# A nanobody against a DUF1499 domain protein from Halomonadaceae

The surface this nanobody covered on its target, a DUF1499 domain-containing protein from Halomonadaceae, was mostly loop. One stretch ran from acidic residues past a tryptophan into the start of a helix, and a second acidic loop lay between nearby strands.

Target sequence: MITNPLTSKRPQTLGVHQGKLASCPSVPNSVCSQAEDTAHYIEPLDPGWRTKKELMRRLKSALTACEEAEIITATDDYLHAECHSSLGFVDDLELLWSEEEGVCHVRSASRLGVTDLGKNRARVEKLRMLLEGWGFCE

Starting nanobody: QVQLQESGGGLVQPGGSLRLSCIASGRSLSNSLLGWFRQVPGKERTFVSGIRWSNGRTYYVNSVKGRFTISRDRAKNTVYLQMNSLKPEDTAVYYCAALFYSEEPLYWGQGTQVTVSS

The two are predicted to dock like this:
């Protein structure tokens, strides 16, 4: 597969800024649970009957079980993973726990391209299914 | 520490209704999930329904969707479970439970018996 060196650079948007994850770009290559527009919006991840500690542990475990994701940063409240596609593109998945709202916010965004063909939304929905006890990481 | 006190259990015919109440006292509920579990003798407690205190989002196990409704009264620190269209399979001891997101363990009430029998 083709590897594009430009997709290997970590964007400056990564991390927590003023208590939030970065906004989504205007193109359809990302989903954000903190977005105000419907095109980029995705529901935050619901802990259910889990504490923050158990939720974050389970999400980290689910991501490390997947061949396409590598954990880059993990703290008590924040996680960043790089997700590599078969075409050499890199997507960034970020998770941020919100104590005030009792949910885990998520941003899944491609580094390059004007469309992700629904890949980022599908990735987040797969994590949601794994939290609910359905689905497998292949 | 939080104290949970249930009430409202009893004996009812199939198709009937009951309303369970759980009063929580001793601390703020702002960062919590309150709800109900049930237990049949010899089996583990299983989730029934829950409500996120801060925004009122509700959760239900599939077997009770459309029949049970959970609600909260923030002024009274009380959560309710309205149980309609009751079936013999709903017979159990119902426990109020509270989970605080950044803490462990879950807190439990003492339970209230619900019996659905013809």
């Amino acid at each position: 597969m083709i590897t594009n060196p430009l997709t290997s650079k970590r964007p400056q948007t990564l991390g927590v800024h003023q208590g939030k994850l970065a906004s989504c770009p205007s193109v359809p290559n990302s989903v954000c649970s903190q977005a105000e527009d419907t095109a980029h919006y995705i529901e935050p991840l619901d802990p259910g009957w889990r504490t923050k500690k158990e939720l974050m542990r389970r999400l980290k475990s689910a991501l490390t079980a997947c061949e396409e994701a590598e954990i880059i940063t993990a703290t008590d409240d924040y996680l960043h993973a790089e997700c590599h596609s078969s075409l050499g593109f890199v997507d960034d998945l970020e998770l941020l726990w919100s104590e005030e709202e009792g949910v885990c916010h998520v941003r899944s965004a491609s580094r390059l391209g004007v469309t992700d063909l629904g890949k980022n939304r599908a990735r987040v929905e797969k994590l949601r299914m794994l939290l609910e006890g359905w689905g497998f990481c292949e | 520490q939080v104290q949970l006190q249930e009430s409202g259990g009893g004996l009812v015919q199939p198709g009937g209704s009951l309303r369970l109440s759980c009063i929580a006292s001793g601390r703020s509920l702002s960062n919590s999930l309150l709800g109900w579990f049930r237990q049949v003798p010899g089996k583990e407690r299983t989730f029934v329904s829950g409500i996120r205190w801060s925004n009122g989002r509700t959760y239900y196990v599939n077997s009770v969707k459309g029949r049970f409704t959970i609600s909260r009264d923030r002024a009274k620190n009380t959560v309710y479970l309205q149980m309609n269209s009751l079936k013999p399979e709903d017979t159990a001891v119902y426990y109020c439970a509270a989970l605080f997101y950044s803490e462990e363990p879950l807190y439990w009430g003492q339970g209230t018996q619900v019996t659905v029998s013809s």

All structures and binding effects here were computed and are not experimental findings. Numbering is sequential along each chain, with no antibody scheme applied.

At the start, the binder's CDR2 faced target Glu43 and Asp46, and CDR3 reached target Trp97, Glu99 and Gly102. Binder Leu33, Phe37, Phe47, Leu99 and Leu106 gathered around target Trp49.

## CDR2 and the acidic loop

In silico, histidine in place of binder Arg57 lowered affinity. The arginine had formed salt bridges with target Glu43 and Asp46, and the variant could not be placed reliably. Histidine, shorter and mostly neutral, was probably a poor partner for those carboxylates.

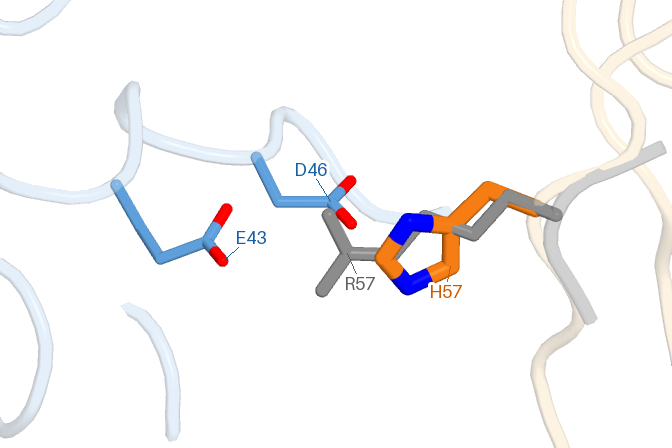
Histidine in place of Arg57 near target Glu43 and Asp46, with the old side chain gray, the new one orange and target residues blue. Dashes in these pictures mark polar contacts in a single prediction; the text counts only contacts that most of the models share.

Lysine in place of binder Arg52 gave what was likely a better binder, by prediction, and became the running best. Arginine's salt bridge with target Asp46 gave way to a hydrogen bond to the backbone of target Gly102. The compact amine may have suited that spot while preserving the positive charge.

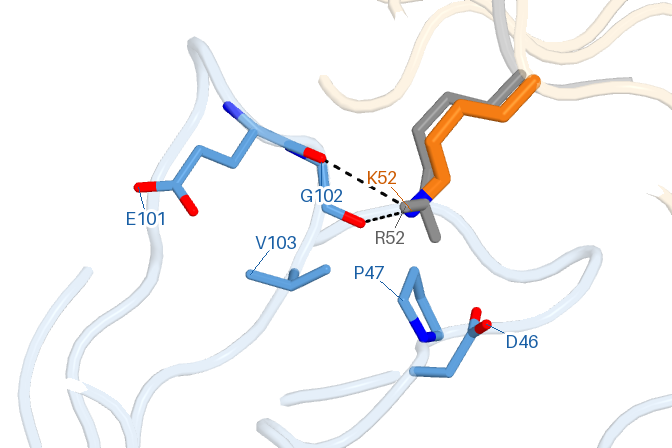
Lysine in place of Arg52, with target Asp46, Glu101 and Gly102.

## CDR1 and CDR3 along both target loops

Asparagine in place of binder Leu33, serine in place of Leu99 and aspartate in place of Glu103 together seemed to hurt predicted binding badly. Both leucines had rested against target Trp49, and Leu99 against Arg50 too, while Glu103 only grazed target Thr51. No dependable complex emerged, and the mutations could not be judged separately.

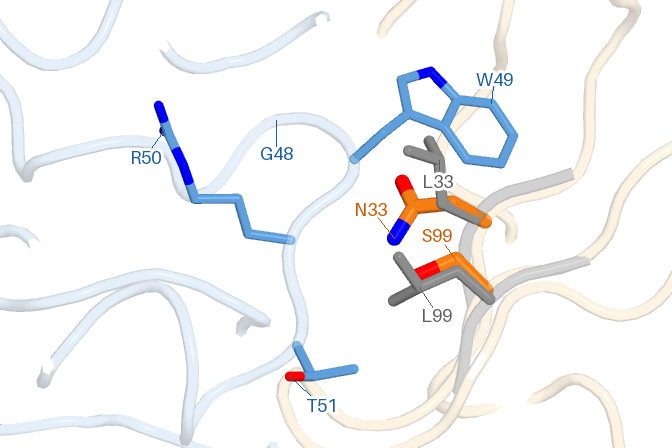
Serine in place of Leu99 and asparagine in place of Leu33, laid onto the earlier pose by target Trp49 and Arg50.

The variant with glutamine in place of binder Asn31 looked far worse than the running best in the model. Asn31 had lain against target Glu99. Glutamine carries the same amide on a longer arm, which perhaps did not fit, but there was no trustworthy structure to check.

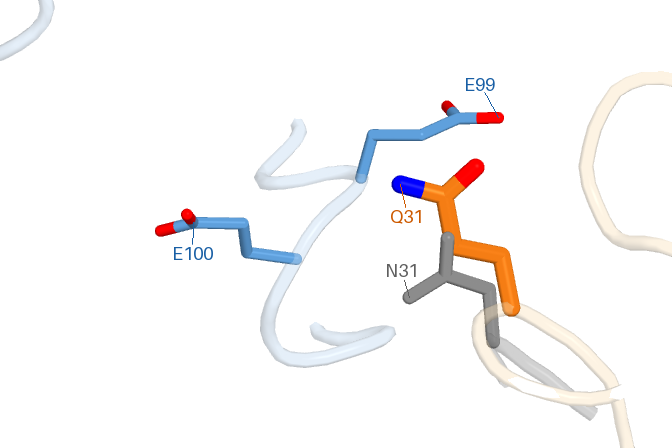
Glutamine in place of Asn31, with target Glu99 and Glu100.

There was reason to expect much weaker binding from glycine in place of binder Asn31, leucine in place of Gly35 and aspartate in place of Glu104. The placement was uncertain. These mutations removed the side chain beside target Glu99, added bulk near target Trp49 and shortened a hydrogen-bonding partner of target Thr51, and any could have mattered.

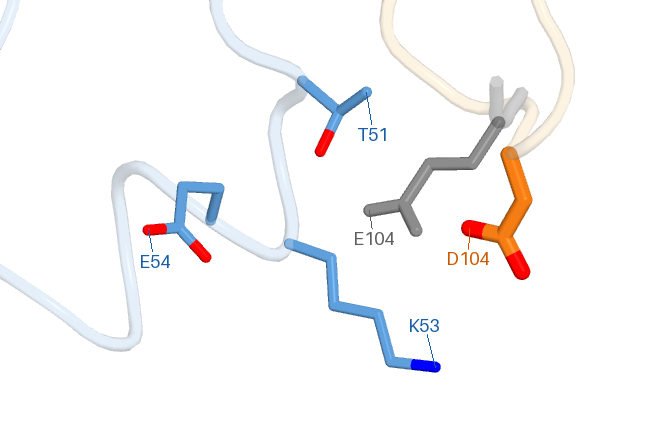
Aspartate in place of Glu104, with target Thr51, Lys53 and Glu54.

In silico, lysine in place of binder Ser102 lowered affinity sharply. Serine had hydrogen-bonded to target Glu99. Lysine might have paired with that acid, yet no convincing complex formed, possibly because it was too long or too near target Lys52.

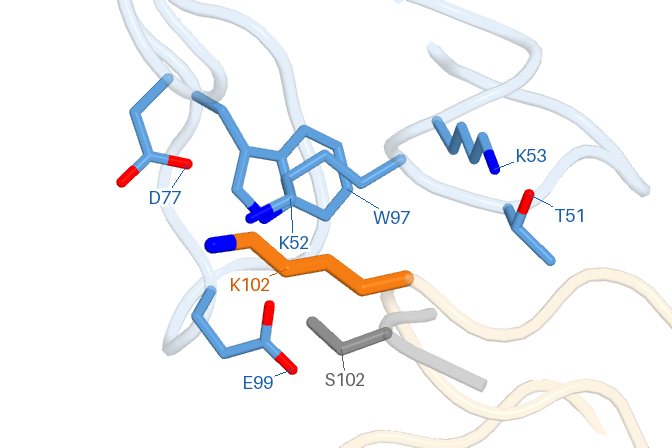
Lysine in place of Ser102, laid onto the earlier pose among target Lys52, Trp97 and Glu99.

Histidine in place of binder Glu103 was likely a far poorer binder, with no settled position in the model. The glutamate had only brushed target Thr51, so its contacts did not explain the loss. Its charge may have been useful near target Lys53.

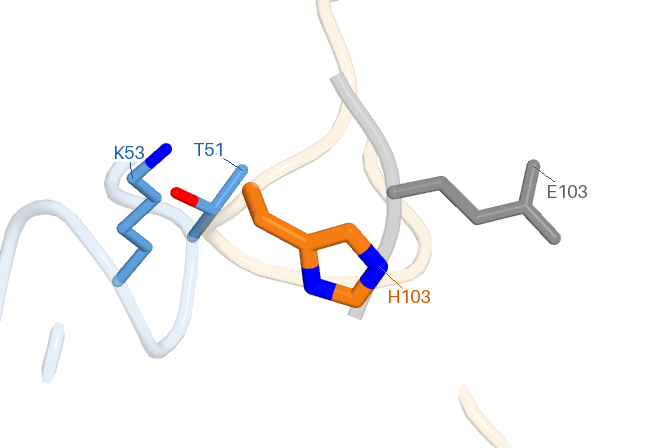
Histidine in place of Glu103, laid onto the earlier pose beside target Thr51 and Lys53.

Aspartate in place of binder Leu34, asparagine in place of Gly35 and aspartate in place of Tyr101 seemed very damaging to computed binding. The first two positions had scarcely met target Trp49, but Tyr101 had lain against target Pro47, Trp97 and Gly102, with a main-chain hydrogen bond to target Lys52. No reliable pose remained. Losing that ring was one plausible cause, and putting a charge at the normally buried position 34 was another.

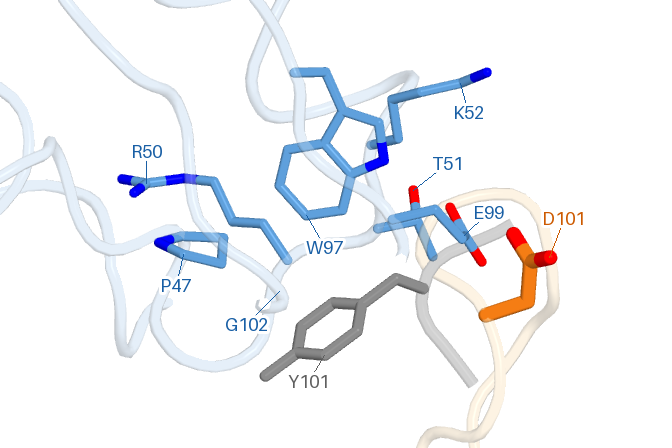
Aspartate in place of Tyr101, laid onto the earlier pose with target Pro47, Lys52, Trp97 and Gly102.

The variant with serine in place of binder Gly35, glutamine in place of Leu99 and leucine in place of Tyr101 looked much worse in the prediction and did not dock convincingly. It had a more polar neighbor for target Trp49 and no ring against target Trp97, though neither effect was isolated.

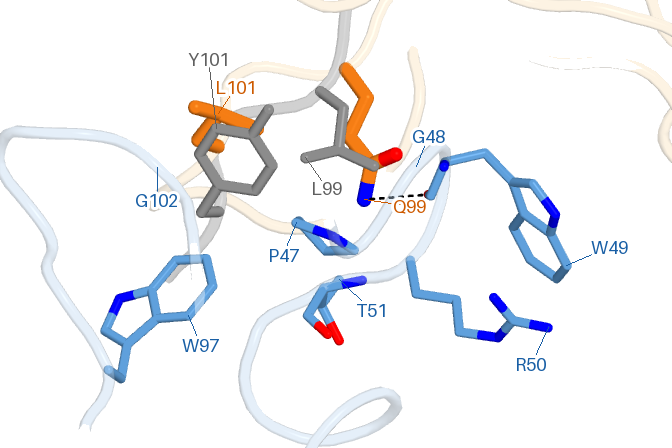
Leucine in place of Tyr101 and glutamine in place of Leu99, with target Trp49, Arg50 and Trp97.

There was reason to expect much stronger binding from asparagine in place of binder Leu33 alone, and it joined Lys52 in the running best. Asparagine kept leucine's contact with target Trp49 and added a hydrogen bond to the backbone of target Gly48, a likely source of the gain. This suggested that its earlier companions, Ser99 and Asp103, accounted singly or jointly for that variant's loss.

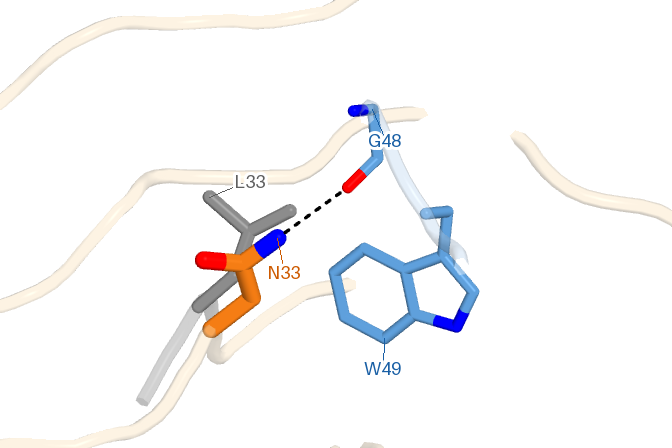
Asparagine in place of Leu33, with target Gly48 and Trp49.

In silico, arginine in place of binder Tyr101 lowered affinity greatly and left the complex ill defined. The tyrosine had covered target Trp97 and Gly102 while its backbone bonded to target Lys52. A flexible, charged side chain probably could not stand in for the ring.

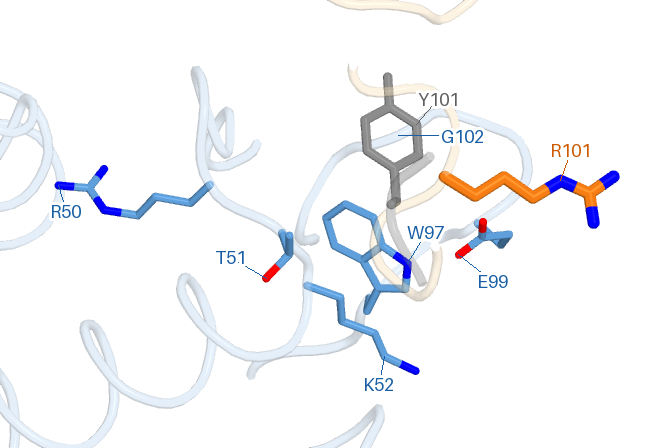
Arginine in place of Tyr101, with target Lys52, Trp97 and Gly102.

Glycine in place of binder Ser102 was likely a much poorer binder in the model. The hydrogen bond to target Glu99 disappeared, leaving only a glancing contact with target Trp97. Binder Lys52, which in the running best also formed a salt bridge with target Asp46, lost it and gained a bond to the backbone of target Glu101. Binder Asn31 and Arg57 lost packing as well. With the lysine result, this suggested that the small hydroxyl helped hold the interface in register.

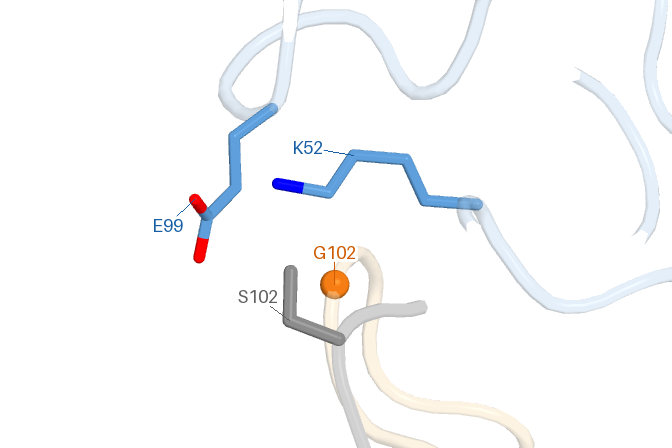
Glycine in place of Ser102, with target Lys52 and Glu99.

## Around target Trp49 and its flanks

Phenylalanine in place of binder Asn33 seemed to hurt predicted binding severely. The ring still met target Trp49 but could not hydrogen-bond to target Gly48. Binder Tyr101 gained contact with target Pro47, while binder Arg57 lost its packing against target Asp46. Evidently a larger hydrophobic surface did not make up for the amide.

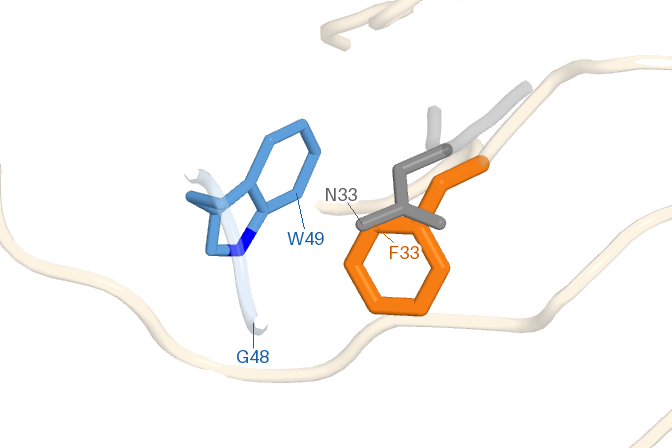
Phenylalanine in place of Asn33, with target Gly48 and Trp49.

The variant with methionine in place of binder Asn33, threonine in place of Leu99 and methionine in place of Leu106 looked far worse computationally and had no credible pose. It gave up the amide that bonded to target Gly48 and shortened the side chain against target Trp49 and Arg50; Leu106 had by then been only a marginal neighbor of Trp49. The blame could not be divided.

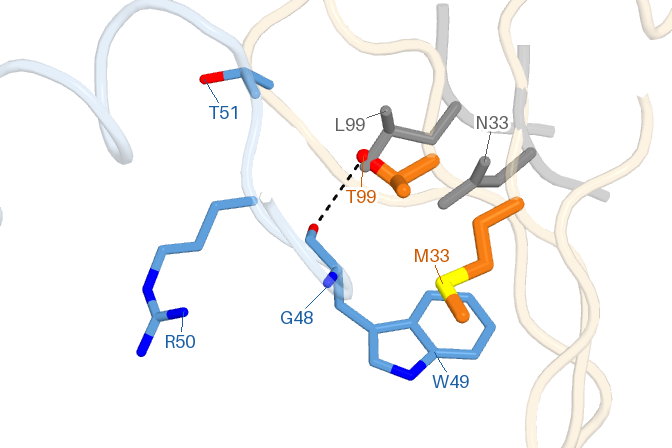
Threonine in place of Leu99 and methionine in place of Asn33, with target Gly48, Trp49 and Arg50.

There was reason to expect far weaker binding from arginine in place of binder Lys52, aspartate in place of Asn55 and serine in place of Leu99. The model found no firm placement. Lys52 had linked target Asp46 and Gly102, whereas Asn55 had no steady partner. Reversing the earlier gain, adding an acid near an acidic surface and thinning the cover on target Trp49 were all possible causes.

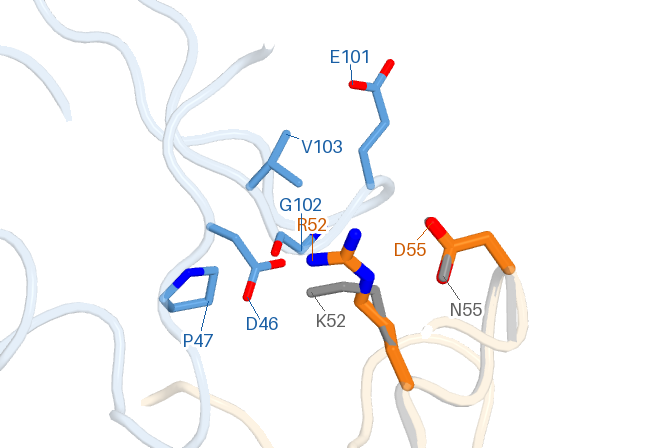
Arginine in place of Lys52 and aspartate in place of Asn55, laid onto the earlier pose near target Asp46, Glu101 and Gly102.

In silico, leucine in place of binder Gly50 lowered affinity. Glycine had hardly reached target Trp49, and leucine pressed against both it and Gly48. However, binder Asn33 lost its packing with target Trp49, Asn31 with target Glu99, and Arg57 with target Asp46. The added bulk seemed to displace established contacts.

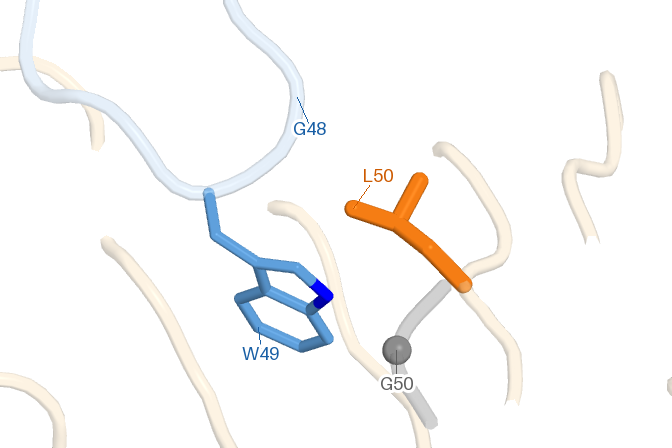
Leucine in place of Gly50, with target Gly48 and Trp49.

Valine in place of binder Ser54, methionine in place of Leu99 and phenylalanine in place of Tyr101 likely made a better binder, as modelled, and all were carried forward. Methionine kept target Trp49 and Arg50 and also reached Thr51. Phenylalanine retained tyrosine's contacts, including the main-chain bond to target Lys52, and added packing against target Glu99. Valine, like serine, only skimmed target Glu100 and Glu101. The broader packing may explain the gain, but no single mutation could be credited.

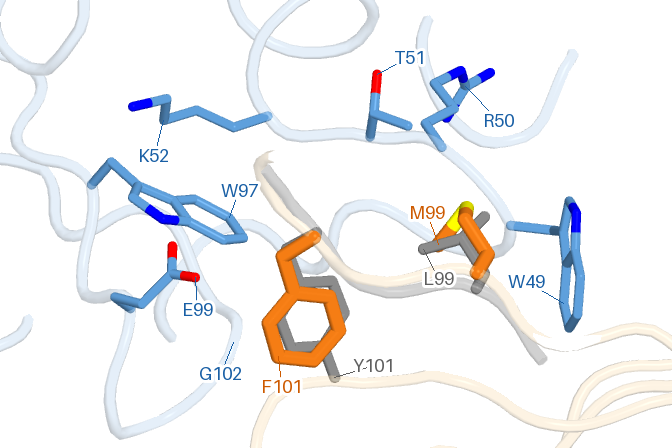
Phenylalanine in place of Tyr101 and methionine in place of Leu99, with target Trp49, Thr51, Trp97 and Glu99.

Tyrosine in place of binder Gly50, arginine in place of Glu104 and tyrosine in place of Leu106 seemed to hurt computed binding greatly. Tyr50 hydrogen-bonded to target Asp46 and lay against Gly48 and Trp49, Tyr106 packed against target Trp49 and bonded to its backbone, and position 104 swapped a salt bridge with target Lys53 for one with Glu54. Meanwhile binder Phe47 lost target Trp49, and binder Arg57 lost its hold on target Asp46. Crowding at position 50 would fit the leucine result, though it was not isolated here.

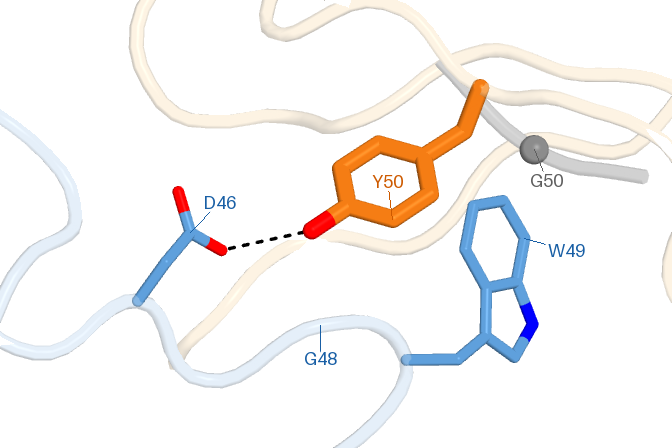
Tyrosine in place of Gly50, with target Asp46, Gly48 and Trp49.

## The whole interface

The best design overall carried Asn33, Lys52, Val54, Met99 and Phe101. It was predicted to bind far better than the starting nanobody, with a confidently modelled interface.

Final nanobody: QVQLQESGGGLVQPGGSLRLSCIASGRSLSNSNLGWFRQVPGKERTFVSGIKWVNGRTYYVNSVKGRFTISRDRAKNTVYLQMNSLKPEDTAVYYCAAMFFSEEPLYWGQGTQVTVSS

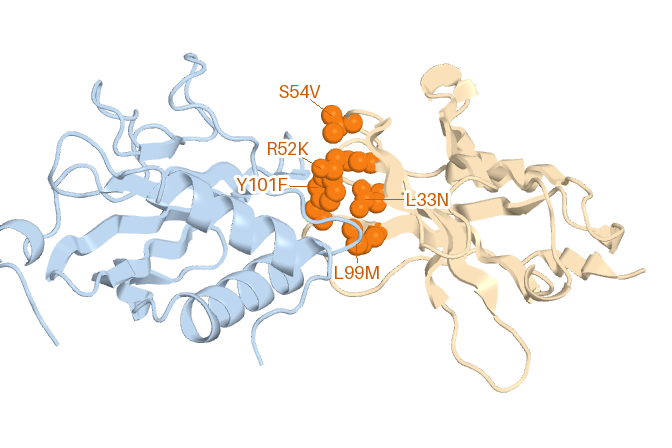
The final complex, with the target pale blue, the binder pale orange and side chains that differ from the start as orange spheres.

The predictions favored a hydrophobic cradle for target Trp49, built from binder Phe37, Phe47, Ala97 and Met99, with Asn33 at its edge bonding to the backbone of target Gly48. Around target Asp46 they favored long basic side chains, Lys52 and Arg57, alongside the hydroxyl of Tyr59, with the lysine also reaching the backbone of target Gly102. Binder position 101 did best with an aromatic ring against target Trp97 and its main chain bonded to target Lys52. Target Glu99 was best met by the small polar Asn31 and Ser102, and the designs that fared well kept Glu103 and Glu104 near the start of the target helix.

The predictions argued against bulk at binder position 50, a hydrophobic replacement for Asn33, histidine at 57 or 103, arginine at 101, and either lengthening Ser102 or removing its side chain. Polar residues at 99 also fared poorly, though only ever in combination. New contacts tended not to pay when they cost the existing ones around target Asp46 and Trp49.